# Substitutions in a minibinder against a Kurthia DUF4352 protein

The starting design was a 79-residue minibinder that laid its β-sheet against a DUF4352 domain-containing protein from Kurthia.

Target: MKKAFYTLPITVLLLLTACSQTSVEKVSGEERSSSTKTDEAYQLGDTLKIDDVIVKITEAKQTDPIQFTKSKKGKIVTIDVDVRNNSKDSIFIDRHDFALVSKGEKAVGYHGYEELPLSEELNRGEQADGKLYFDVKPASSYKLVYKPNFTADQTEIHFDIPAPTSTASSE

Starting binder: MVKVLKFRFNESLGFYVIKIQISKELAEKLEKKGYEVFDDPEEGYVIFIKIADPEIAMKIKANSNDSKKLTEILEKLLL

Computed backbone of the complex, before any changes:
Amino acid sequence: MKKAFYTLPITVLLLLTACSQTSVEKVSGEERSSSTKTDEAYQLGDTLKIDDVIVKITEAKQTDPIQFTKSKKGKIVTIDVDVRNNSKDSIFIDRHDFALVSKGEKAVGYHGYEELPLSEELNRGEQADGKLYFDVKPASSYKLVYKPNFTADQTEIHFDIPAPTSTASSE
Amino acid sequence: MVKVLKFRFNESLGFYVIKIQISKELAEKLEKKGYEVFDDPEEGYVIFIKIADPEIAMKIKANSNDSKKLTEILEKLLL
């Protein structure tokens, strides 16, 4: 009988800090579908559930620049966002989480409107409406890229935004 | 200028989300490493980081307005 003293339990517990996988699902705007598409973009007006956070891109409009701050790229696109925090945690929603892109060119932020762009801390159960302002070249459509900061991973969500209607821009 | 703009704990997932204004020099280093850095007309260079370790997160918070120390902490942590 041997008592082995060389049983050294190296407890290197590889606790993979469990990267919780982010869940993104469309909750409204029932799509049929298209099955095996290569491009998973959502549409303007879709409501998404990202983990327990509800996000909707409700509207996209062309808006006039203010008197002292001209558009640098030709057009201002204003996007309305609804967010509801159904999670148990406080979350942060910030305009920097969003980018507007057309043909590989990224819009810059437009600043100067009296209504400040989206920057909210939402406690459990709170809701906010907010705006994103983009200075962008005119195009027939845009892609809105959303990277939430409240998810465990590098979540990236795309929305197809048709060219805004409403007030005409001058070119 | 390096300073903390926002600090928040996500209790369900067990990490802190921290919004930080950083210097141009630090921004350039971080971009080379693949971090996403924002260039904002009002806030300057901005990053968002997620920290699971509460000791590290509290060290960042304790130095939130100390540009020199916060820079040292961020360089050690992210670079």

The binder's first strand ran along target residues Asp89 to Phe92. Binder Phe48 lay against target Phe92, Asp94 and His96, while binder Phe15, Val17 and Lys50 met the target loop spanning Asn149 to Asp153. The structures and binding effects described here, however plausible, were computed rather than measured.

Each trial was compared with the parent sequence, meaning the best design up to that point. Substitutions always refer to the binder and were carried forward only where stated.

## Trial 1: Asp53→Asn

Asp53 sat in a binder loop with no lasting target contact. Predicted binding was unchanged. Asparagine made no steady contact either, so this charge seemed to matter little.

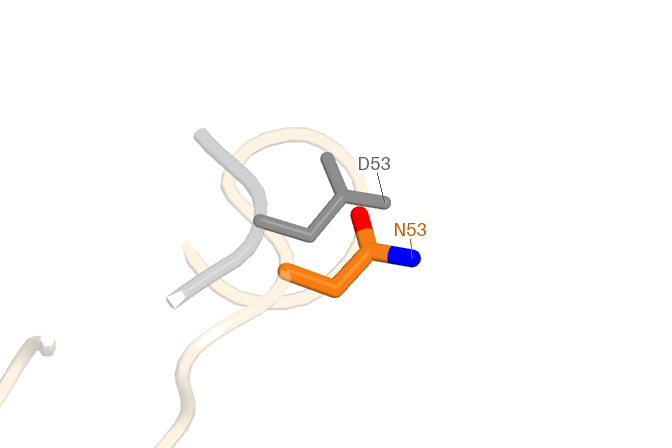
Asp53→Asn, with the old side chain gray and the new one orange; target residues, blue in close-ups, were too distant to draw here. Throughout, dashed lines are the polar contacts of just the one model drawn; the description keeps to bonds found in a majority of the models.

## Trial 2: Pro41→Leu

Pro41, in a binder loop, rested against target His111. Predicted affinity stayed about level. Leucine kept that contact, apparently gaining nothing from its extra bulk, and binder Glu36 lost its salt bridge to target Lys147.

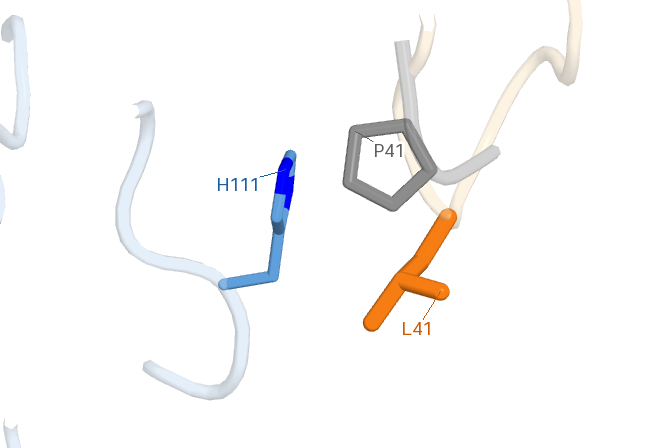
Pro41→Leu beside target His111.

## Trial 3: Pro41→Ser/Glu43→Gln

The proline beside target His111 was replaced together with Glu43, a fourth-strand residue that grazed target His96. Predicted binding was unchanged. Ser41 only brushed His111, Gln43 brushed target Arg95 and His96, and binder Val46 settled against His96. This edge appeared to tolerate neutral polar side chains.

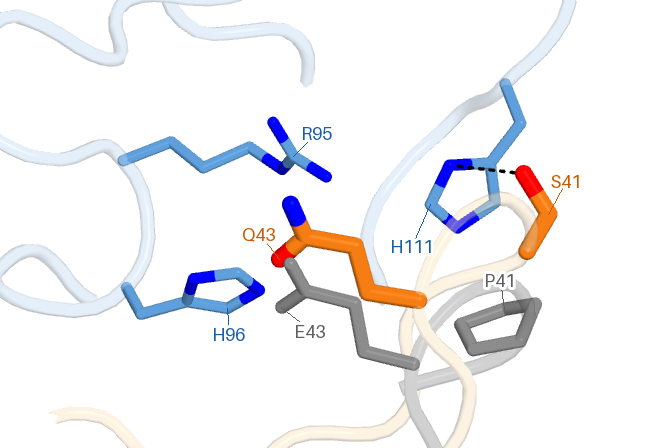
Pro41→Ser/Glu43→Gln with target Arg95, His96 and His111.

## Trial 4: Phe9→Lys

Phe9, on the first strand, had no steady contact with the target. Predicted binding was improved, and Lys9 entered the parent sequence. The lysine only skimmed target Ser90, but binder Glu11 no longer sat close to the like-charged target Asp89. Relief of that repulsion may have helped indirectly.

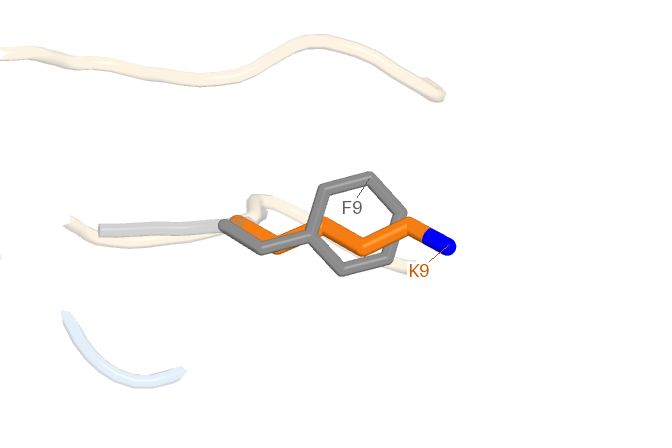
Phe9→Lys, with no target residue close enough to draw.

## Trial 5: Leu13→Arg

Binder Leu13 lay in a loop against target Ala152. The substitution brought neither a predicted gain nor a loss. Arginine kept that contact, formed a salt bridge with target Asp51 and hydrogen-bonded to the backbone of target Gln21. The cost of desolvating and ordering a long side chain may have cancelled these additions.

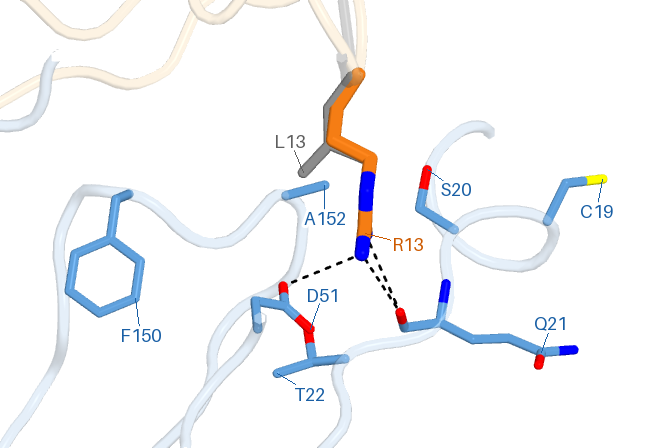
Leu13→Arg near target Gln21, Asp51 and Ala152.

## Trial 6: Lys19→Ile

Lys19, on the second strand, formed a salt bridge with target Asp94. Predicted binding was weaker. The variant could not be placed reliably on the target, so its contacts were unknown. Plausibly, isoleucine left Asp94 without a charged partner.

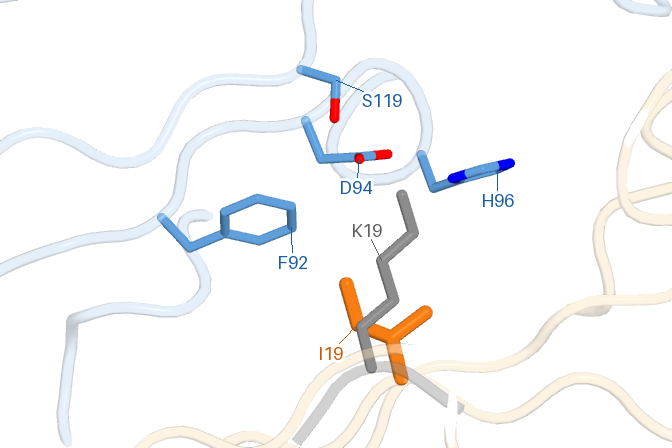
Lys19→Ile with target Phe92, Asp94, His96 and Ser119.

## Trial 7: Lys6→Gly/Pro41→Asp

First-strand Lys6 lay against target Phe92 and hydrogen-bonded to target Ser119, while Pro41 met target His111. The pair underperformed in silico, and no dependable binding arrangement emerged. Glycine removes the side chain and tends to destabilize strands, but this trial could not separate its effect from the aspartate's.

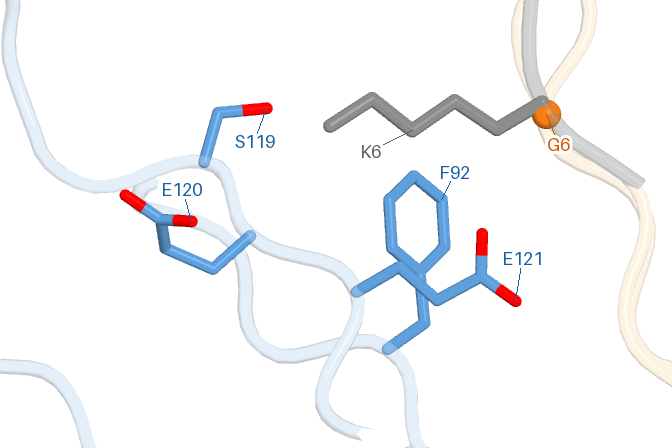
Lys6→Gly near target Phe92, Ser119 and Glu121.

## Trial 8: Asn10→Arg

In the parent sequence, first-strand Asn10 hydrogen-bonded to the backbone of target Phe150. Predicted affinity rose sharply, and Arg10 was carried forward.

Arginine kept that bond, added a salt bridge to target Asp89 and lay against target Ile91 and Phe150. The binder also shifted, bringing its Lys50 against target Leu13 and its Leu78 against target Val12. Arginine probably suited this site because its long stem could cover hydrophobic surface while its tip reached polar partners, though the shift may have contributed too.

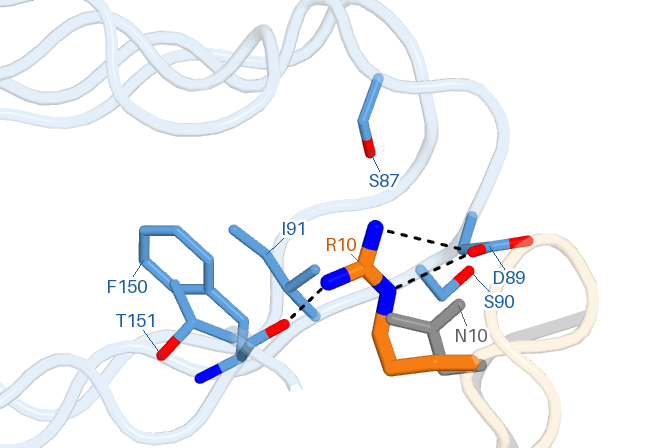
Asn10→Arg among target Asp89, Ile91 and Phe150.

## Trial 9: Lys50→Leu

Fourth-strand Lys50 touched target Leu13 and Asn149 and hydrogen-bonded to the backbone of target Thr151 and Asp153. Its own backbone paired with that of target Val12 and Leu14. The predicted loss was large. Leucine made only glancing contact with target Ile10, Val12 and Leu13, and binder Arg10 came away from target Ile91. The lysine's amino group likely anchored the target loop through its carbonyls, which a hydrocarbon side chain cannot do.

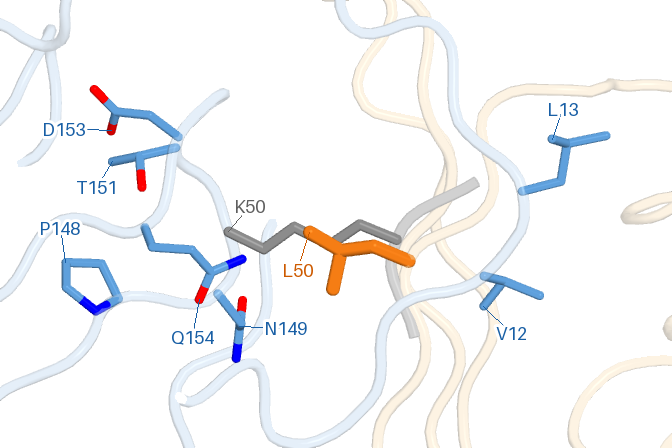
Lys50→Leu with target Val12, Leu13, Asn149, Thr151 and Asp153.

## Trial 10: Arg10→Phe

Arg10 spanned target Asp89, Ile91 and Phe150. With phenylalanine, predicted binding was much weaker. The ring touched the same residues but made neither the salt bridge nor the backbone hydrogen bond, and the binder shifted, losing contacts with target Val12 and Leu13. Bulk alone appeared insufficient at this partly polar site.

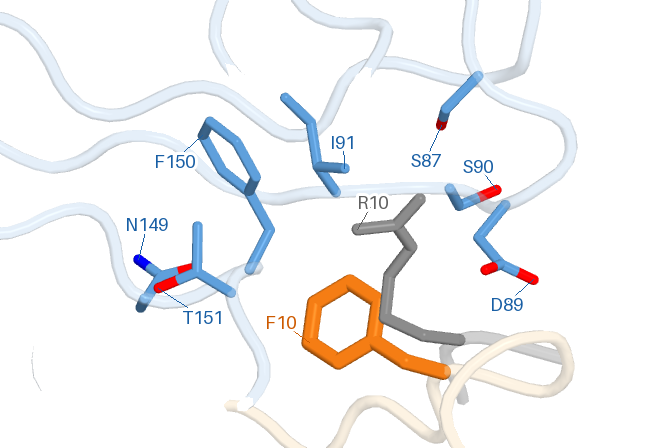
Arg10→Phe among target Asp89, Ile91 and Phe150.

## Trial 11: Glu36→Asp/Pro41→Thr

Loop residue Glu36 touched target Pro9 and formed a salt bridge with target Lys106, while Pro41 rested on target His111. Predicted affinity fell steeply. Asp36 paired with target Lys147 instead, and Thr41 scarcely reached His111. Binder Lys6 and Lys50 also lost packing against target Glu121 and Leu13, respectively. Earlier tolerance at position 41 made the shorter acid the likelier cause, but neither substitution was tested alone.

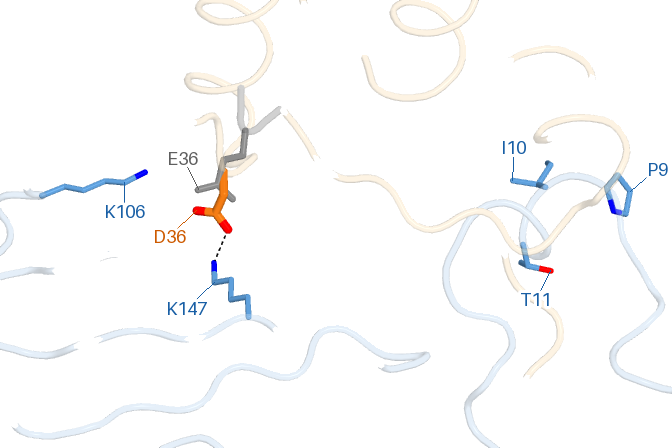
Glu36→Asp near target Pro9, Lys106 and Lys147.

## Trial 12: Asp53→Asn/Met58→Glu

Neither Asp53 nor Met58, in the second helix, had a persistent target contact. The pair outperformed the parent sequence in silico, and both were kept. The new residues also stayed off the target, although binder Lys19 gained contact with target Phe92. Asn53 alone had been neutral in an earlier parent sequence, which pointed to Glu58 or the combination. The contacts offered no clear mechanism.

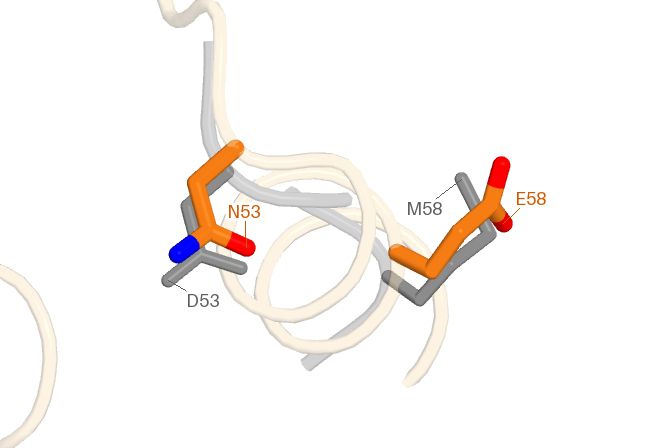
Asp53→Asn/Met58→Glu, with no target residue near enough to draw.

## Trial 13: Ile51→Val

Ile51, on the fourth strand, lightly touched target Leu14 and Leu15. Predicted binding was reduced. Valine, one carbon smaller, held no steady contact, suggesting that even marginal reach toward these leucines was useful.

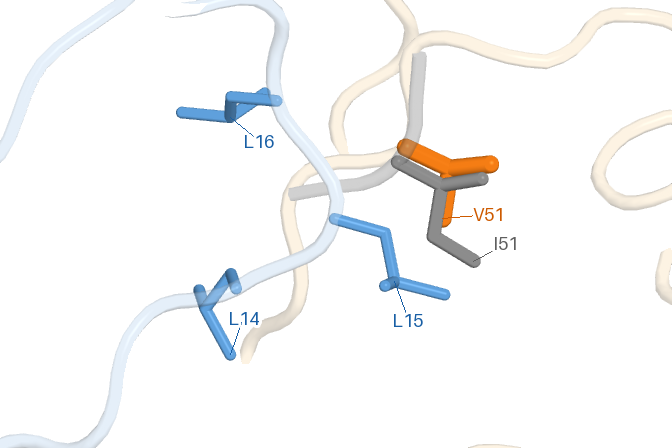
Ile51→Val beside target Leu14, Leu15 and Leu16.

## Trial 14: Arg10→Leu/Leu77→Ile

Arg10 engaged target Asp89, Ile91 and Phe150, and Leu77, in the third helix, lay against target Leu14. The result was a predicted loss. Leu10 still touched Asp89 and Phe150 but made no polar bonds, Ile77 lost its target contact, and binder Lys19 left target Phe92. Either substitution could have been responsible.

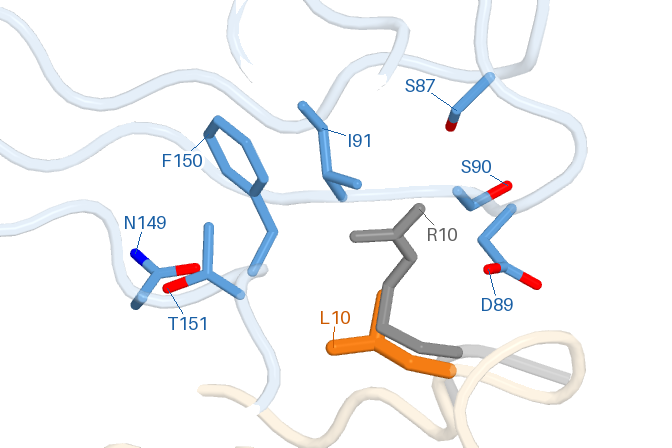
Arg10→Leu with target Asp89, Ile91 and Phe150.

## Trial 15: Tyr35→Lys

Loop residue Tyr35 leaned on target Val12. Predicted binding was greatly reduced. Lysine managed only a faint contact with target Ile10, probably because a flexible, charged side chain matched this hydrophobic stretch less well than a broad ring.

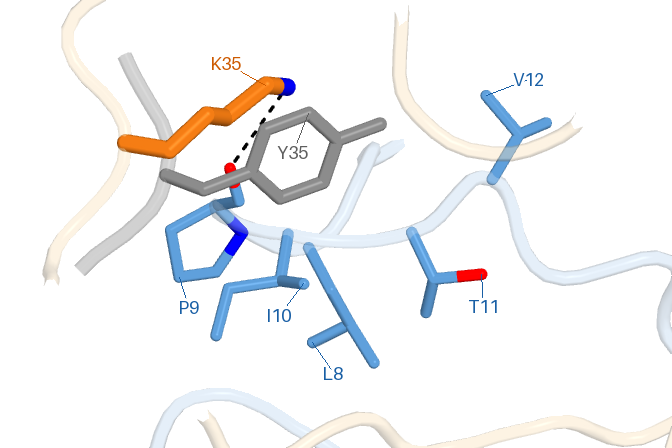
Tyr35→Lys along target residues Leu8 to Val12.

## Trial 16: Arg10→Gln/Val17→Ala

Arg10 linked target Asp89, Ile91 and Phe150, while second-strand Val17 touched target Phe92 and Asn149. Predicted binding was essentially unchanged. Gln10 retained only packing against Phe150, and Ala17 kept the valine's partners. Binder Lys6 moved its salt bridge from target Glu121 to Asp94, binder Phe48 reached target Asn149, and binder Glu11 again approached target Asp89.

The contacts did not readily explain why losing arginine cost so little. Glutamine may have been an adequate replacement, or alanine may have allowed compensating adjustments.

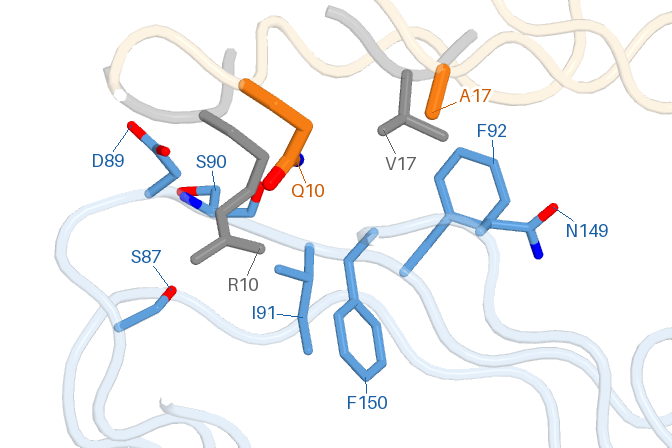
Arg10→Gln/Val17→Ala with target Asp89, Phe92, Asn149 and Phe150.

## Trial 17: Arg10→Asn

This substitution restored the starting residue where Arg10 met target Asp89, Ile91 and Phe150. Predicted affinity fell a long way. Asparagine touched Asp89 and kept the Phe150 backbone bond, but lacked the salt bridge and hydrophobic packing. Binder Lys6 also lost target Glu121, and binder Lys50 lost its bond to the backbone of target Pro148. Asparagine was probably too short to span the site.

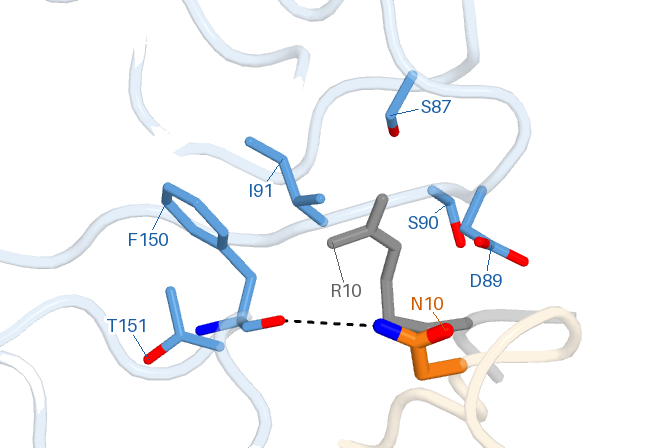
Arg10→Asn near target Asp89, Ile91 and Phe150.

## Trial 18: Lys6→Gly

Lys6 now lay against target Phe92 and formed a salt bridge with target Glu121. The variant underperformed by a wide margin in silico. Glycine hardly reached either residue, and binder Lys50 lost its bond to target Pro148. Lost contacts and a more flexible strand were both plausible causes, and the result suggested that glycine had contributed to the predicted loss in trial 7.

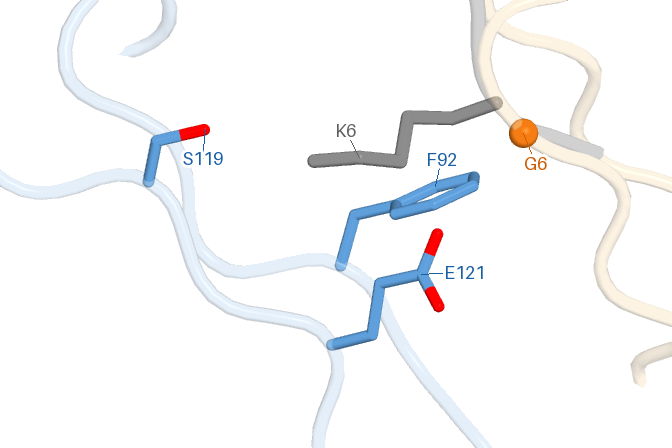
Lys6→Gly with target Phe92, Ser119 and Glu121.

## The final design

The best design came from trial 12 and carried Phe9→Lys/Asn10→Arg/Asp53→Asn/Met58→Glu. Its predicted binding was much stronger than that of the starting design, and its interface was modelled with confidence.

Final binder: MVKVLKFRKRESLGFYVIKIQISKELAEKLEKKGYEVFDDPEEGYVIFIKIANPEIAEKIKANSNDSKKLTEILEKLLL

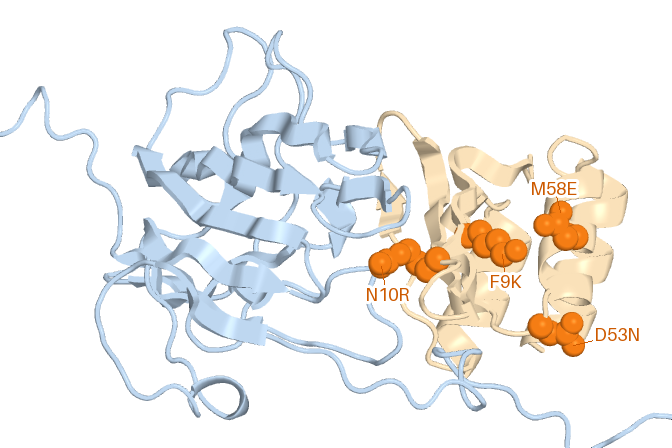
The final complex, with the target pale blue, the binder pale orange and side chains that differ from the start as orange spheres.

## What this target wants from a binder

The predictions favored long, positively charged side chains on the binder's sheet: Arg10 between target Asp89, Ile91 and Phe150, Lys6 across target Phe92 to Glu121, Lys19 at target Asp94, and Lys50 at the backbone of the target's Pro148 to Asp153 loop. Binder Arg8, Phe15, Phe38 and Phe48 also lined the interface but were never varied.

Facing the target's hydrophobic Val12 to Leu15 stretch, the predictions favored an aromatic ring at binder position 35 and isoleucine over valine at 51. Keeping binder Leu77 there, and binder Glu36 near target Lys106 and Lys147, also looked prudent, though that evidence came from paired substitutions. Binder Lys9 and the Asn53/Glu58 pair brought predicted gains with little or no direct contact, whereas extra polar bonds from binder position 13 brought none.

The changes to avoid, by these predictions, were hydrophobic replacements at binder positions 10, 19 and 50, asparagine at 10, glycine at 6 and lysine at 35. Glutamine at 10 was tolerated, but was tested only alongside Ala17.